The surface this binder covered on ParE, a plasmid stabilization protein from Caulobacteraceae, was made of a strand near the start of the chain and the helices that follow it, with greasy side chains scattered among charged and polar ones. Every structure and binding outcome here was computed, and none came from an assay.

The target sequence: MRRLEIARKARRDIDHLLWESQKLHGPRAAERYQRLISVAFSDLRSDPACPTSRPGEIGDLRLYALRVPARRLKGADRVSAPPHVVAYRFDDDRVMILRLLHEAMDLPDHLRLAASAEDGEA

The starting design, an 84-residue minibinder: EEEEEVEKLLEAAKTGDEEVFEGYLILLFEDDDGNFYFLLGEPSDEDEDIYTYTTVKVSKEDALLINRFALRSLFRRMRRRRRR

Co-folded model of the target and the binder:
């Protein structure tokens, strides 16, 4: 498996998501969401070019929707319709988690367009 | 050395020292063989805004204890920030 790197902004995204989940749905919901995130990162470490992820609009950025691993979590572990997407990159040695974004809030068309135009990591 | 950080987290969880967890991102997962792991991070030598994470195997009992207190620490920290 590749090494996992997590950007400080991604760490803050995760913290905020877990806090919001706890506020809205209680600590058990936050625990389920945390497990979902862990499964997603494990999926990406195993196969970061998997067909269920997609290229982002910026350079080598890729997007992995949490709905994908959520289909494998059932019963007490279920997370219903998670709206978040992992923005990441990878190379031969590592997977780099850059952000964890709400698909509706954090990707307005003008931000996507600007990021695509710049090829944006520079 | 990762084992020393795991031991620090275990002791903090057992004694209720939730502020130790403030510097860590704790993600707990189970592999195909039923082993439990959590992620320990340290700043990358190449970019201080990126943390390199390694997995450390933990017993199921320790994993559940660490995870519970890690979430409690997160929620307590976030609550303090909002009261400012």
């Amino acid at each position: 498996m590749r090494r996992l790197e997590i950007a400080r902004k991604a760490r803050r995204d995760i913290d905020h998501l877990l806090w919001e989940s706890q506020k809205l749905h209680g600590p058990r919901a936050a625990e389920r969401y945390q497990r979902l995130i862990s499964v997603a990162f494990s999926d990406l470490r195993s196969d970061p070019a998997c067909p269920t992820s997609r290229p982002g609009e910026i350079g080598d950025l890729r997007l992995y929707a949490l709905r994908v691993p959520a289909r494998r979590l059932k019963g007490a572990d279920r997370v219903s319709a998670p709206p978040h997407v992992v923005a990441y990159r990878f190379d031969d040695d590592r997977v780099m988690i850059l952000r964890l974004l709400h698909e509706a809030m954090d990707l307005p068309d003008h931000l996507r367009l600007a990021a695509s135009a710049e090829d944006g990591e520079a | 050395e990762e084992e020393e950080e795991v031991e620090k987290l275990l002791e903090a969880a057992k004694t209720g020292d939730e502020e130790v967890f403030e510097g860590y991102l704790i993600l707990l997962f189970e592999d195909d063989d039923g082993n439990f792991y959590f992620l320990l991070g340290e700043p990358s030598d190449e970019d201080e805004d990126i943390y390199t994470y390694t997995t450390v195997k933990v017993s199921k009992e320790d994993a559940l204890l660490i995870n519970r207190f890690a979430l409690r620490s997160l929620f307590r920290r976030m609550r303090r920030r909002r009261r400012r």

At the outset, the binder's third strand paired with the target's strand at Leu4 and Ile6. Its first strand lay along the target's helices from Arg11 to Phe41, and its third helix covered the region around the target's Trp19. A script chose the edits, and each mutant was built on and compared with the best design so far, called the reference.

The predicted outcome for the first mutant, F75D, was a wash. Phe75, in the binder's third helix, had rested against the target's Trp19, Gln22 and Ala30, whereas aspartate only grazed Trp19 and Gln22. The binder's Leu71 and Leu74 picked up contacts with the same patch, which may have made up for the missing ring.

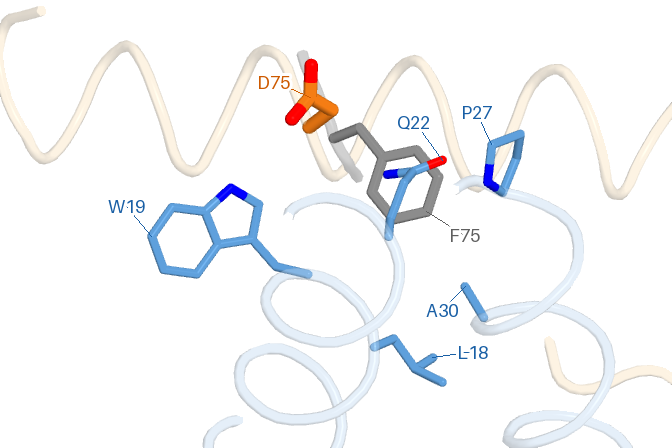
F75D is shown near the target's Trp19, Gln22 and Ala30, with the old side chain gray, the new one orange and target residues blue. The close-ups each come from a single predicted structure, whose polar contacts are dashed; the text goes by what most predictions agree on, which may be fewer bonds.

When E48S and L71E were made together, modelled affinity fell sharply. The binder's Glu48, in a loop, had hydrogen-bonded through its backbone to the target's Arg8, and its Leu71 had leaned on the target's Glu31 and Gln34. The mutant could not be placed reliably. Putting an acid beside Glu31 may have caused repulsion, though the edits were not tested separately.

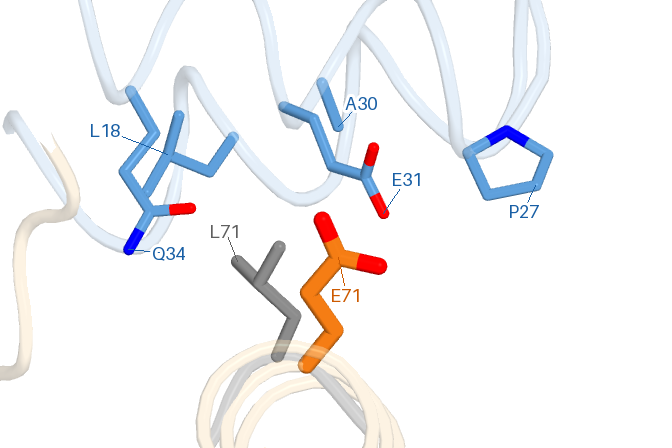
L71E is shown with the target's Ala30, Glu31 and Gln34.

L25Y with L71A was expected to lower affinity greatly. Leu25, on the binder's first strand, had nestled against the target's Arg11 and Ile14, and again no dependable complex emerged. Tyrosine may have crowded that spot, or alanine may have been too small to replace Leu71 against the target's helix.

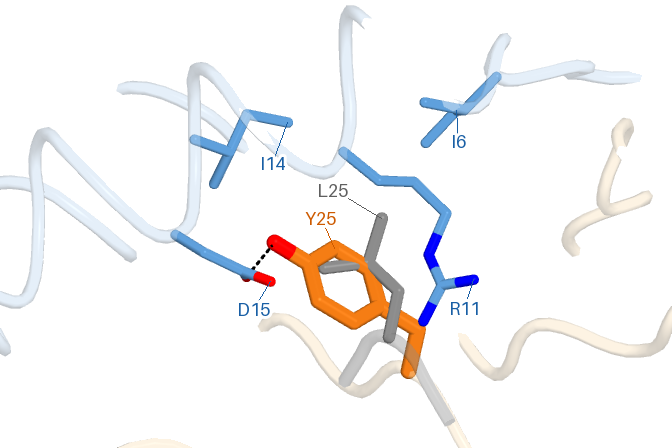
L25Y is shown with the target's Arg11 and Ile14.

With F75M, predicted binding weakened. Methionine replaced the ring that had met the target's Trp19, Gln22 and Ala30, and the binder's placement became uncertain. Since aspartate had been tolerated here, losing the ring was not a sufficient explanation, and the contacts offered no other.

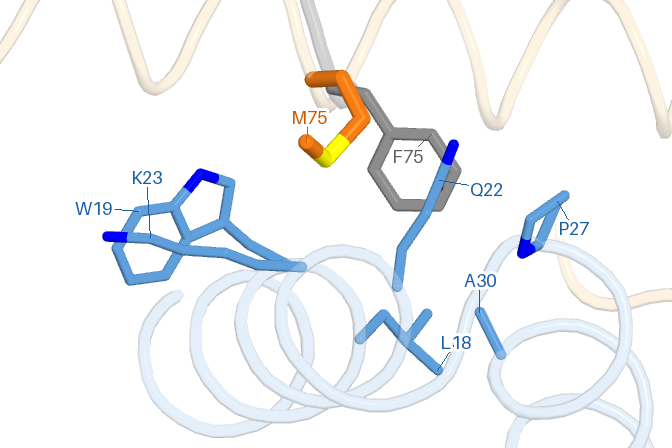
F75M is shown with the target's Trp19, Gln22 and Ala30.

The pair L28A and Y53A was probably indistinguishable from the reference in predicted affinity. Both strand positions kept their backbone hydrogen bonds, 28 to the target's Ser38 and 53 to its Leu4. Ala53 no longer reached the target's Ile6 but still touched Leu4. Backbone bonds do not require a large side chain, which may be why the trimming was tolerated.

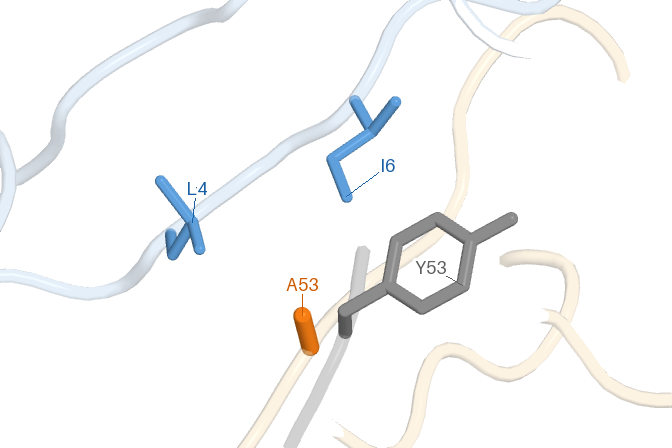
Y53A is shown with the target's Leu4 and Ile6.

The R82H mutant was modelled to bind as strongly as the reference. Arg82, in the binder's tail, had sat near the like charge of the target's Lys23, while histidine settled against the target's Trp19. The exchange looked favorable chemically, but perhaps a flexible tail contributed too little for it to matter.

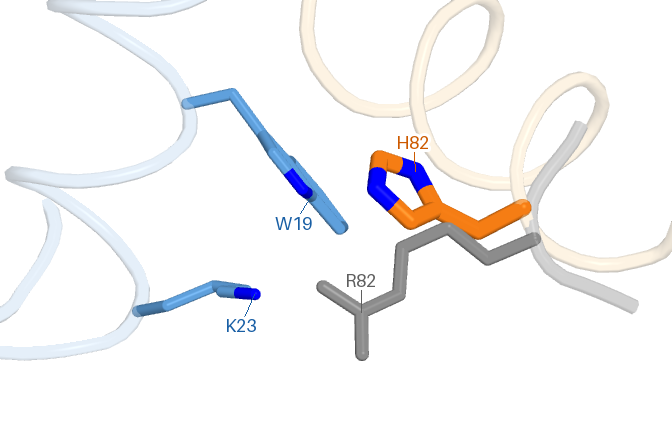
R82H is shown with the target's Trp19 and Lys23.

For E48Q with N67Q, the computed result was a draw. Position 48 lost its backbone bond to the target's Arg8. In the binder's third helix, Gln67 kept asparagine's hydrogen bond to the target's Gln34 and also reached the backbone of Glu31. Gains and losses may have cancelled, and the starting design remained the reference.

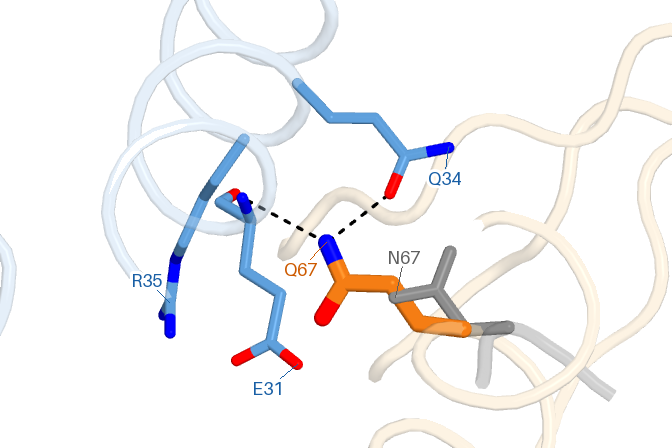
N67Q is shown with the target's Glu31, Gln34 and Arg35.

When Y24T and Y51D were combined, predicted affinity was preserved. The binder's loop residue Tyr24 had made a backbone bond to the target's Arg11, which threonine merely brushed. On the third strand, Asp51 stayed paired with the target's Ile6 and traded tyrosine's hydrogen bond and packing with Arg8 for a salt bridge. The binder's Asp49 lost its own bridge to Arg8, so one acid may simply have replaced another.

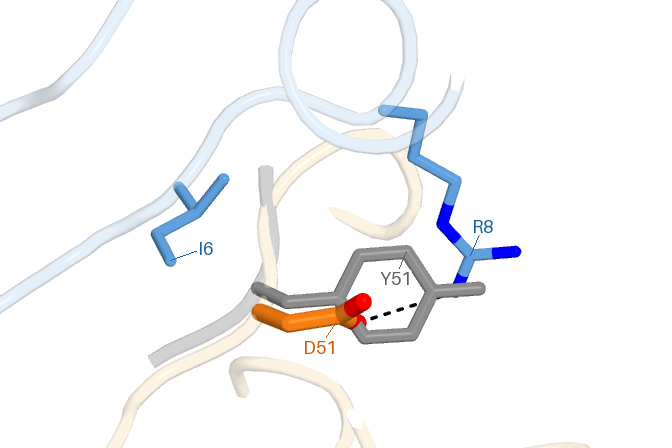
Y51D is shown with the target's Ile6 and Arg8.

G23A with F75Q was expected to leave affinity intact. Position 23, in the binder's second helix, made no lasting contact before or after. Gln75 retained the contact with the target's Gln22 but let go of Trp19 and Ala30, another sign that this position did not strictly need a ring.

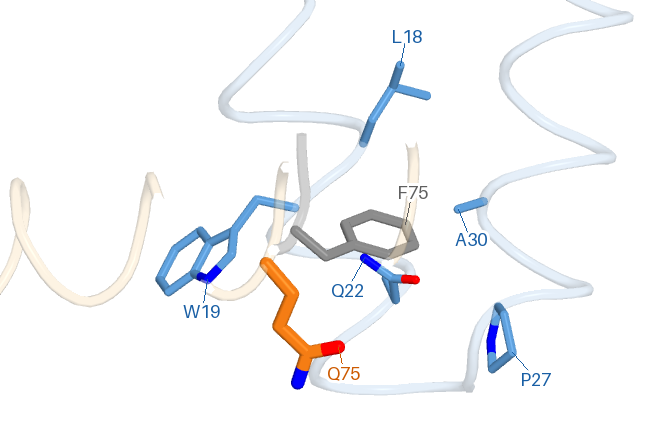
F75Q is shown with the target's Trp19, Gln22 and Ala30.

With Y51W and Y53A, predicted binding improved greatly. Both positions kept their backbone pairing with the target's strand. Trp51 gave up tyrosine's hydrogen bond to the target's Arg8 and lay against Ile6 and Arg11, while Ala53 withdrew from Ile6. A broad indole suits both a greasy side chain and the flat end of an arginine. Y53A had changed little alongside L28A, which pointed toward the tryptophan, but alanine may have made room for it. Both edits went into the new reference.

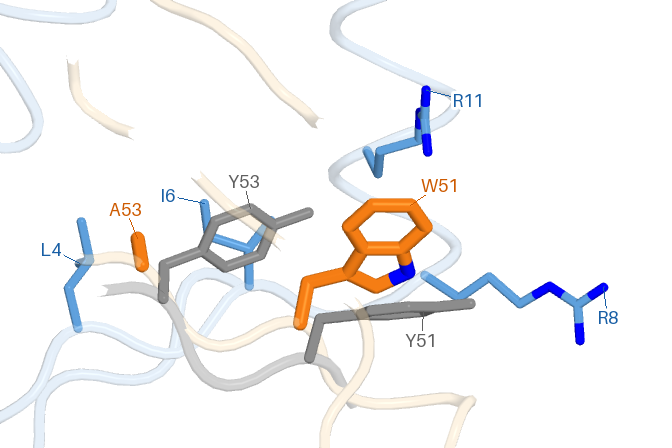
Y51W and Y53A are shown with the target's Leu4, Ile6, Arg8 and Arg11.

The next mutant, L74N, was probably tighter than the reference, going by the prediction. Leu74, in the binder's third helix, had touched the target's Asp15 and Leu18. Asparagine stayed against Asp15 and hydrogen-bonded to its backbone, while the binder's Leu71 took over the contact with Leu18. The amide seemed to add a polar anchor without leaving the greasy spot bare, and it was carried forward.

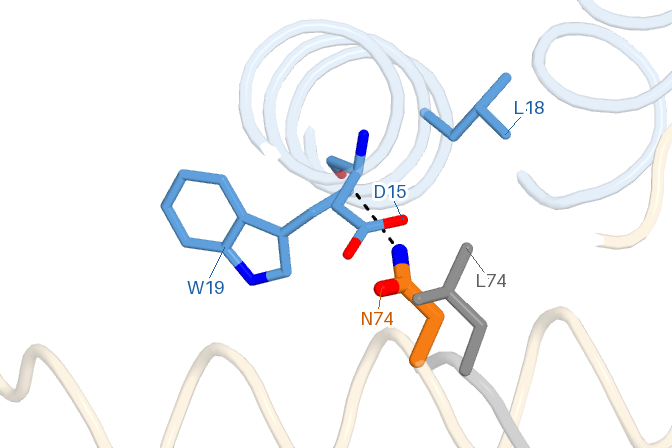
L74N is shown with the target's Asp15, Leu18 and Trp19.

The mutant carrying L27I and M78V was computed to bind more weakly than the reference. Leu27, on the binder's first strand, had reached the target's Gln34, Ile37 and Phe41, but isoleucine met only Gln34. In the third helix, Val78 kept the target's Asp15 and Trp19 and lost His16. Both replacements branch close to the backbone, and either may have lacked the necessary reach.

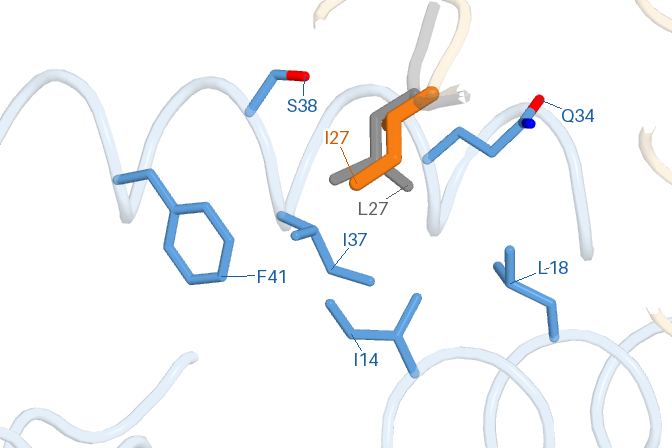
L27I is shown with the target's Gln34, Ile37 and Phe41.

The predicted outcome for D33N with M78F was a gain. The binder's loop position 33 had no stable contact in either form. Phe78 covered the target's Asp15, His16 and Trp19, as methionine had, and the binder's Leu71 and Asn74 formed new hydrogen bonds to the target's Gln22 and Trp19 backbone, respectively. A rigid ring may have seated the helix better, although removing the charge at 33 could also have helped. Both edits joined the reference.

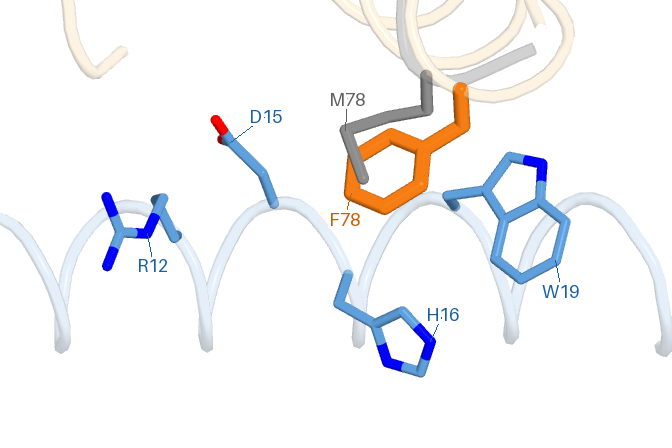
M78F is shown with the target's Asp15, His16 and Trp19.

When N67Q was made alone, modelled affinity dropped steeply. Glutamine kept the hydrogen bond to the target's Gln34 and added bonds to Glu31 and Arg35, but the binder's Glu22, Ile26 and Glu30 lost backbone bonds to the target, even as its Leu28 gained some. The longer side chain may have shifted the first strand. Its earlier tolerance, alongside E48Q in the starting design, suggested that the effect depended on context.

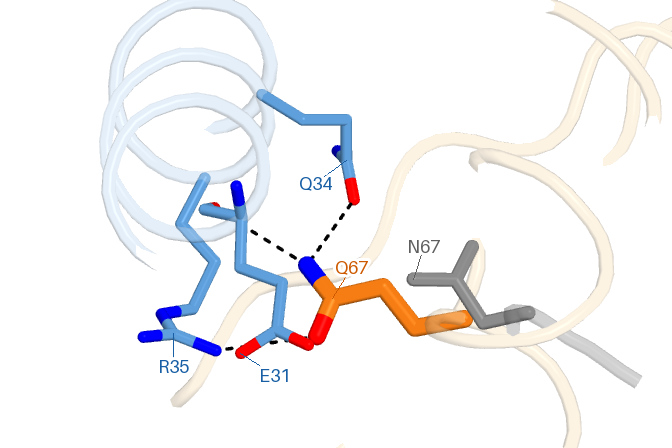
N67Q is shown with the target's Glu31, Gln34 and Arg35.

I50T with F78Q was expected to cut affinity substantially. Position 50, on the binder's third strand, still touched the target's Glu5. Gln78 held on to the target's Trp19 but left Asp15 and His16, and the hydrogen bonds that had appeared with the previous reference update, from the binder's Leu71 and Asn74, disappeared. That fitted a role for the ring in seating the helix, though threonine may have shared the cost.

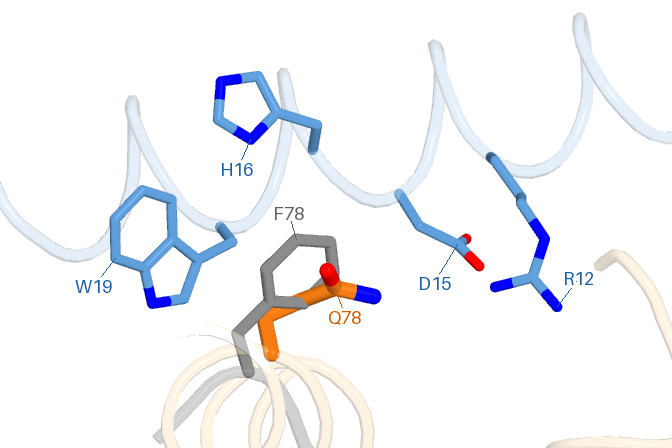
F78Q is shown with the target's Asp15, His16 and Trp19.

With L28A and E30I, predicted binding weakened severely. On the binder's first strand, Ala28 gained a backbone bond to the target's Gln34, and Ile30 kept glutamate's backbone bond to Arg35. The losses lay further back, where the binder's Tyr24 and Leu25 released the target's Arg11 and Leu25 also left Ile14. The strand may have moved, or missed having an acid near Arg35.

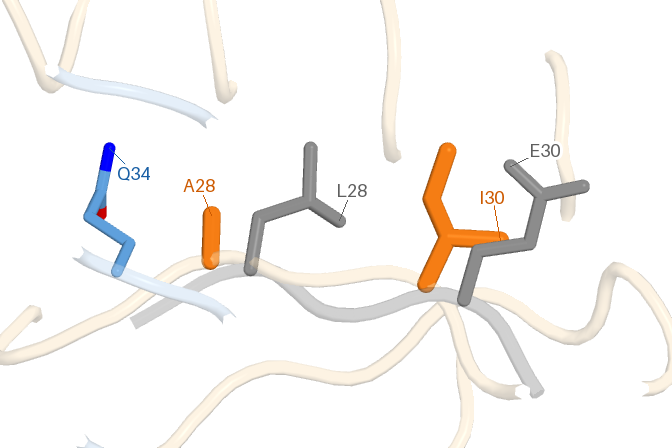
L28A and E30I are shown with the target's Gln34.

E30I with L71F was probably far looser than the reference in the modelled complex. Ile30 touched the target's Arg35 without the backbone bond. Phe71 kept leucine's contacts with the target's Ala30, Glu31 and Gln34 but lost Gln22, and the binder's Asn74 lost its bond to the target's Trp19. The bulkier ring may have displaced the helix, but E30I was present too, so the cause remained open.

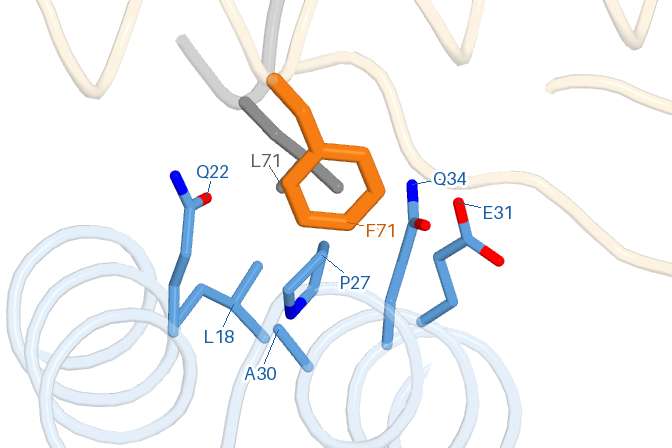
L71F is shown with the target's Gln22, Ala30, Glu31 and Gln34.

The mutant with L71Q and F78Y was predicted to bind much more weakly than the reference. Leu71 had spanned the target's Gln22, Ala30, Glu31 and Gln34, and Phe78 had covered its Asp15, His16 and Trp19. No trustworthy arrangement was found after the change. Both edits added polar groups to nonpolar side chains, and either may have been costly to bury.

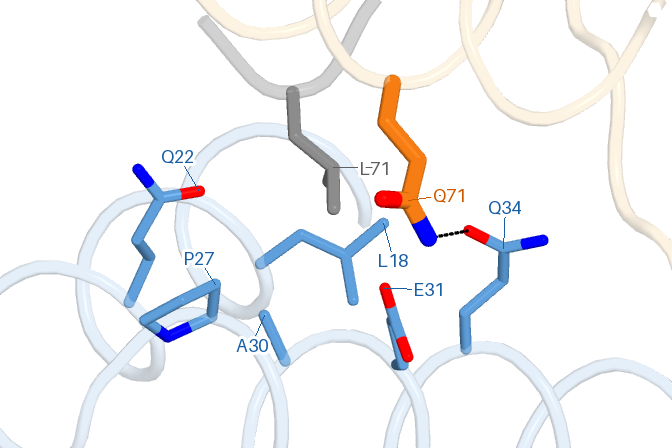
L71Q is shown with the target's Gln22, Ala30, Glu31 and Gln34.

The best design overall carried D33N, Y51W, Y53A, L74N and M78F. It was predicted to bind far better than the start, with a confidently modelled interface.

Its sequence: EEEEEVEKLLEAAKTGDEEVFEGYLILLFEDDNGNFYFLLGEPSDEDEDIWTATTVKVSKEDALLINRFALRSNFRRFRRRRRR

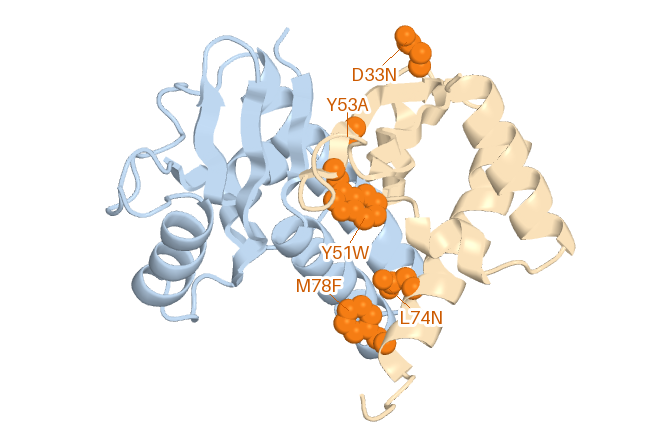
The final complex is shown with the target pale blue, the binder pale orange and the side chains that differ from the start as orange spheres.

Along the target's strand, the predictions favored backbone pairing with Leu4, Ile6 and Arg8, with tryptophan at binder position 51 lying over Ile6, Arg8 and Arg11 and a small alanine at 53. On the binder's first strand, they favored keeping Leu25 against the target's Ile14, Leu27 against its Ile37, and Glu30 near its Arg35.

On the binder's third helix, they favored short amides at 67 and 74 for hydrogen bonding, leucine at 71, and phenylalanine at 78 over the target's His16 and Trp19. Position 75 accepted polar replacements in the starting design, though methionine fared worse.

The predictions argued against lengthening Asn67 in the improved design and against replacing Leu71, since every mutant that did so fared far worse. Isoleucine at 27 or 30, and valine or a polar side chain at 78, also looked worth avoiding. Apart from N67Q, each of these changes came paired with another edit, so their individual costs remained uncertain.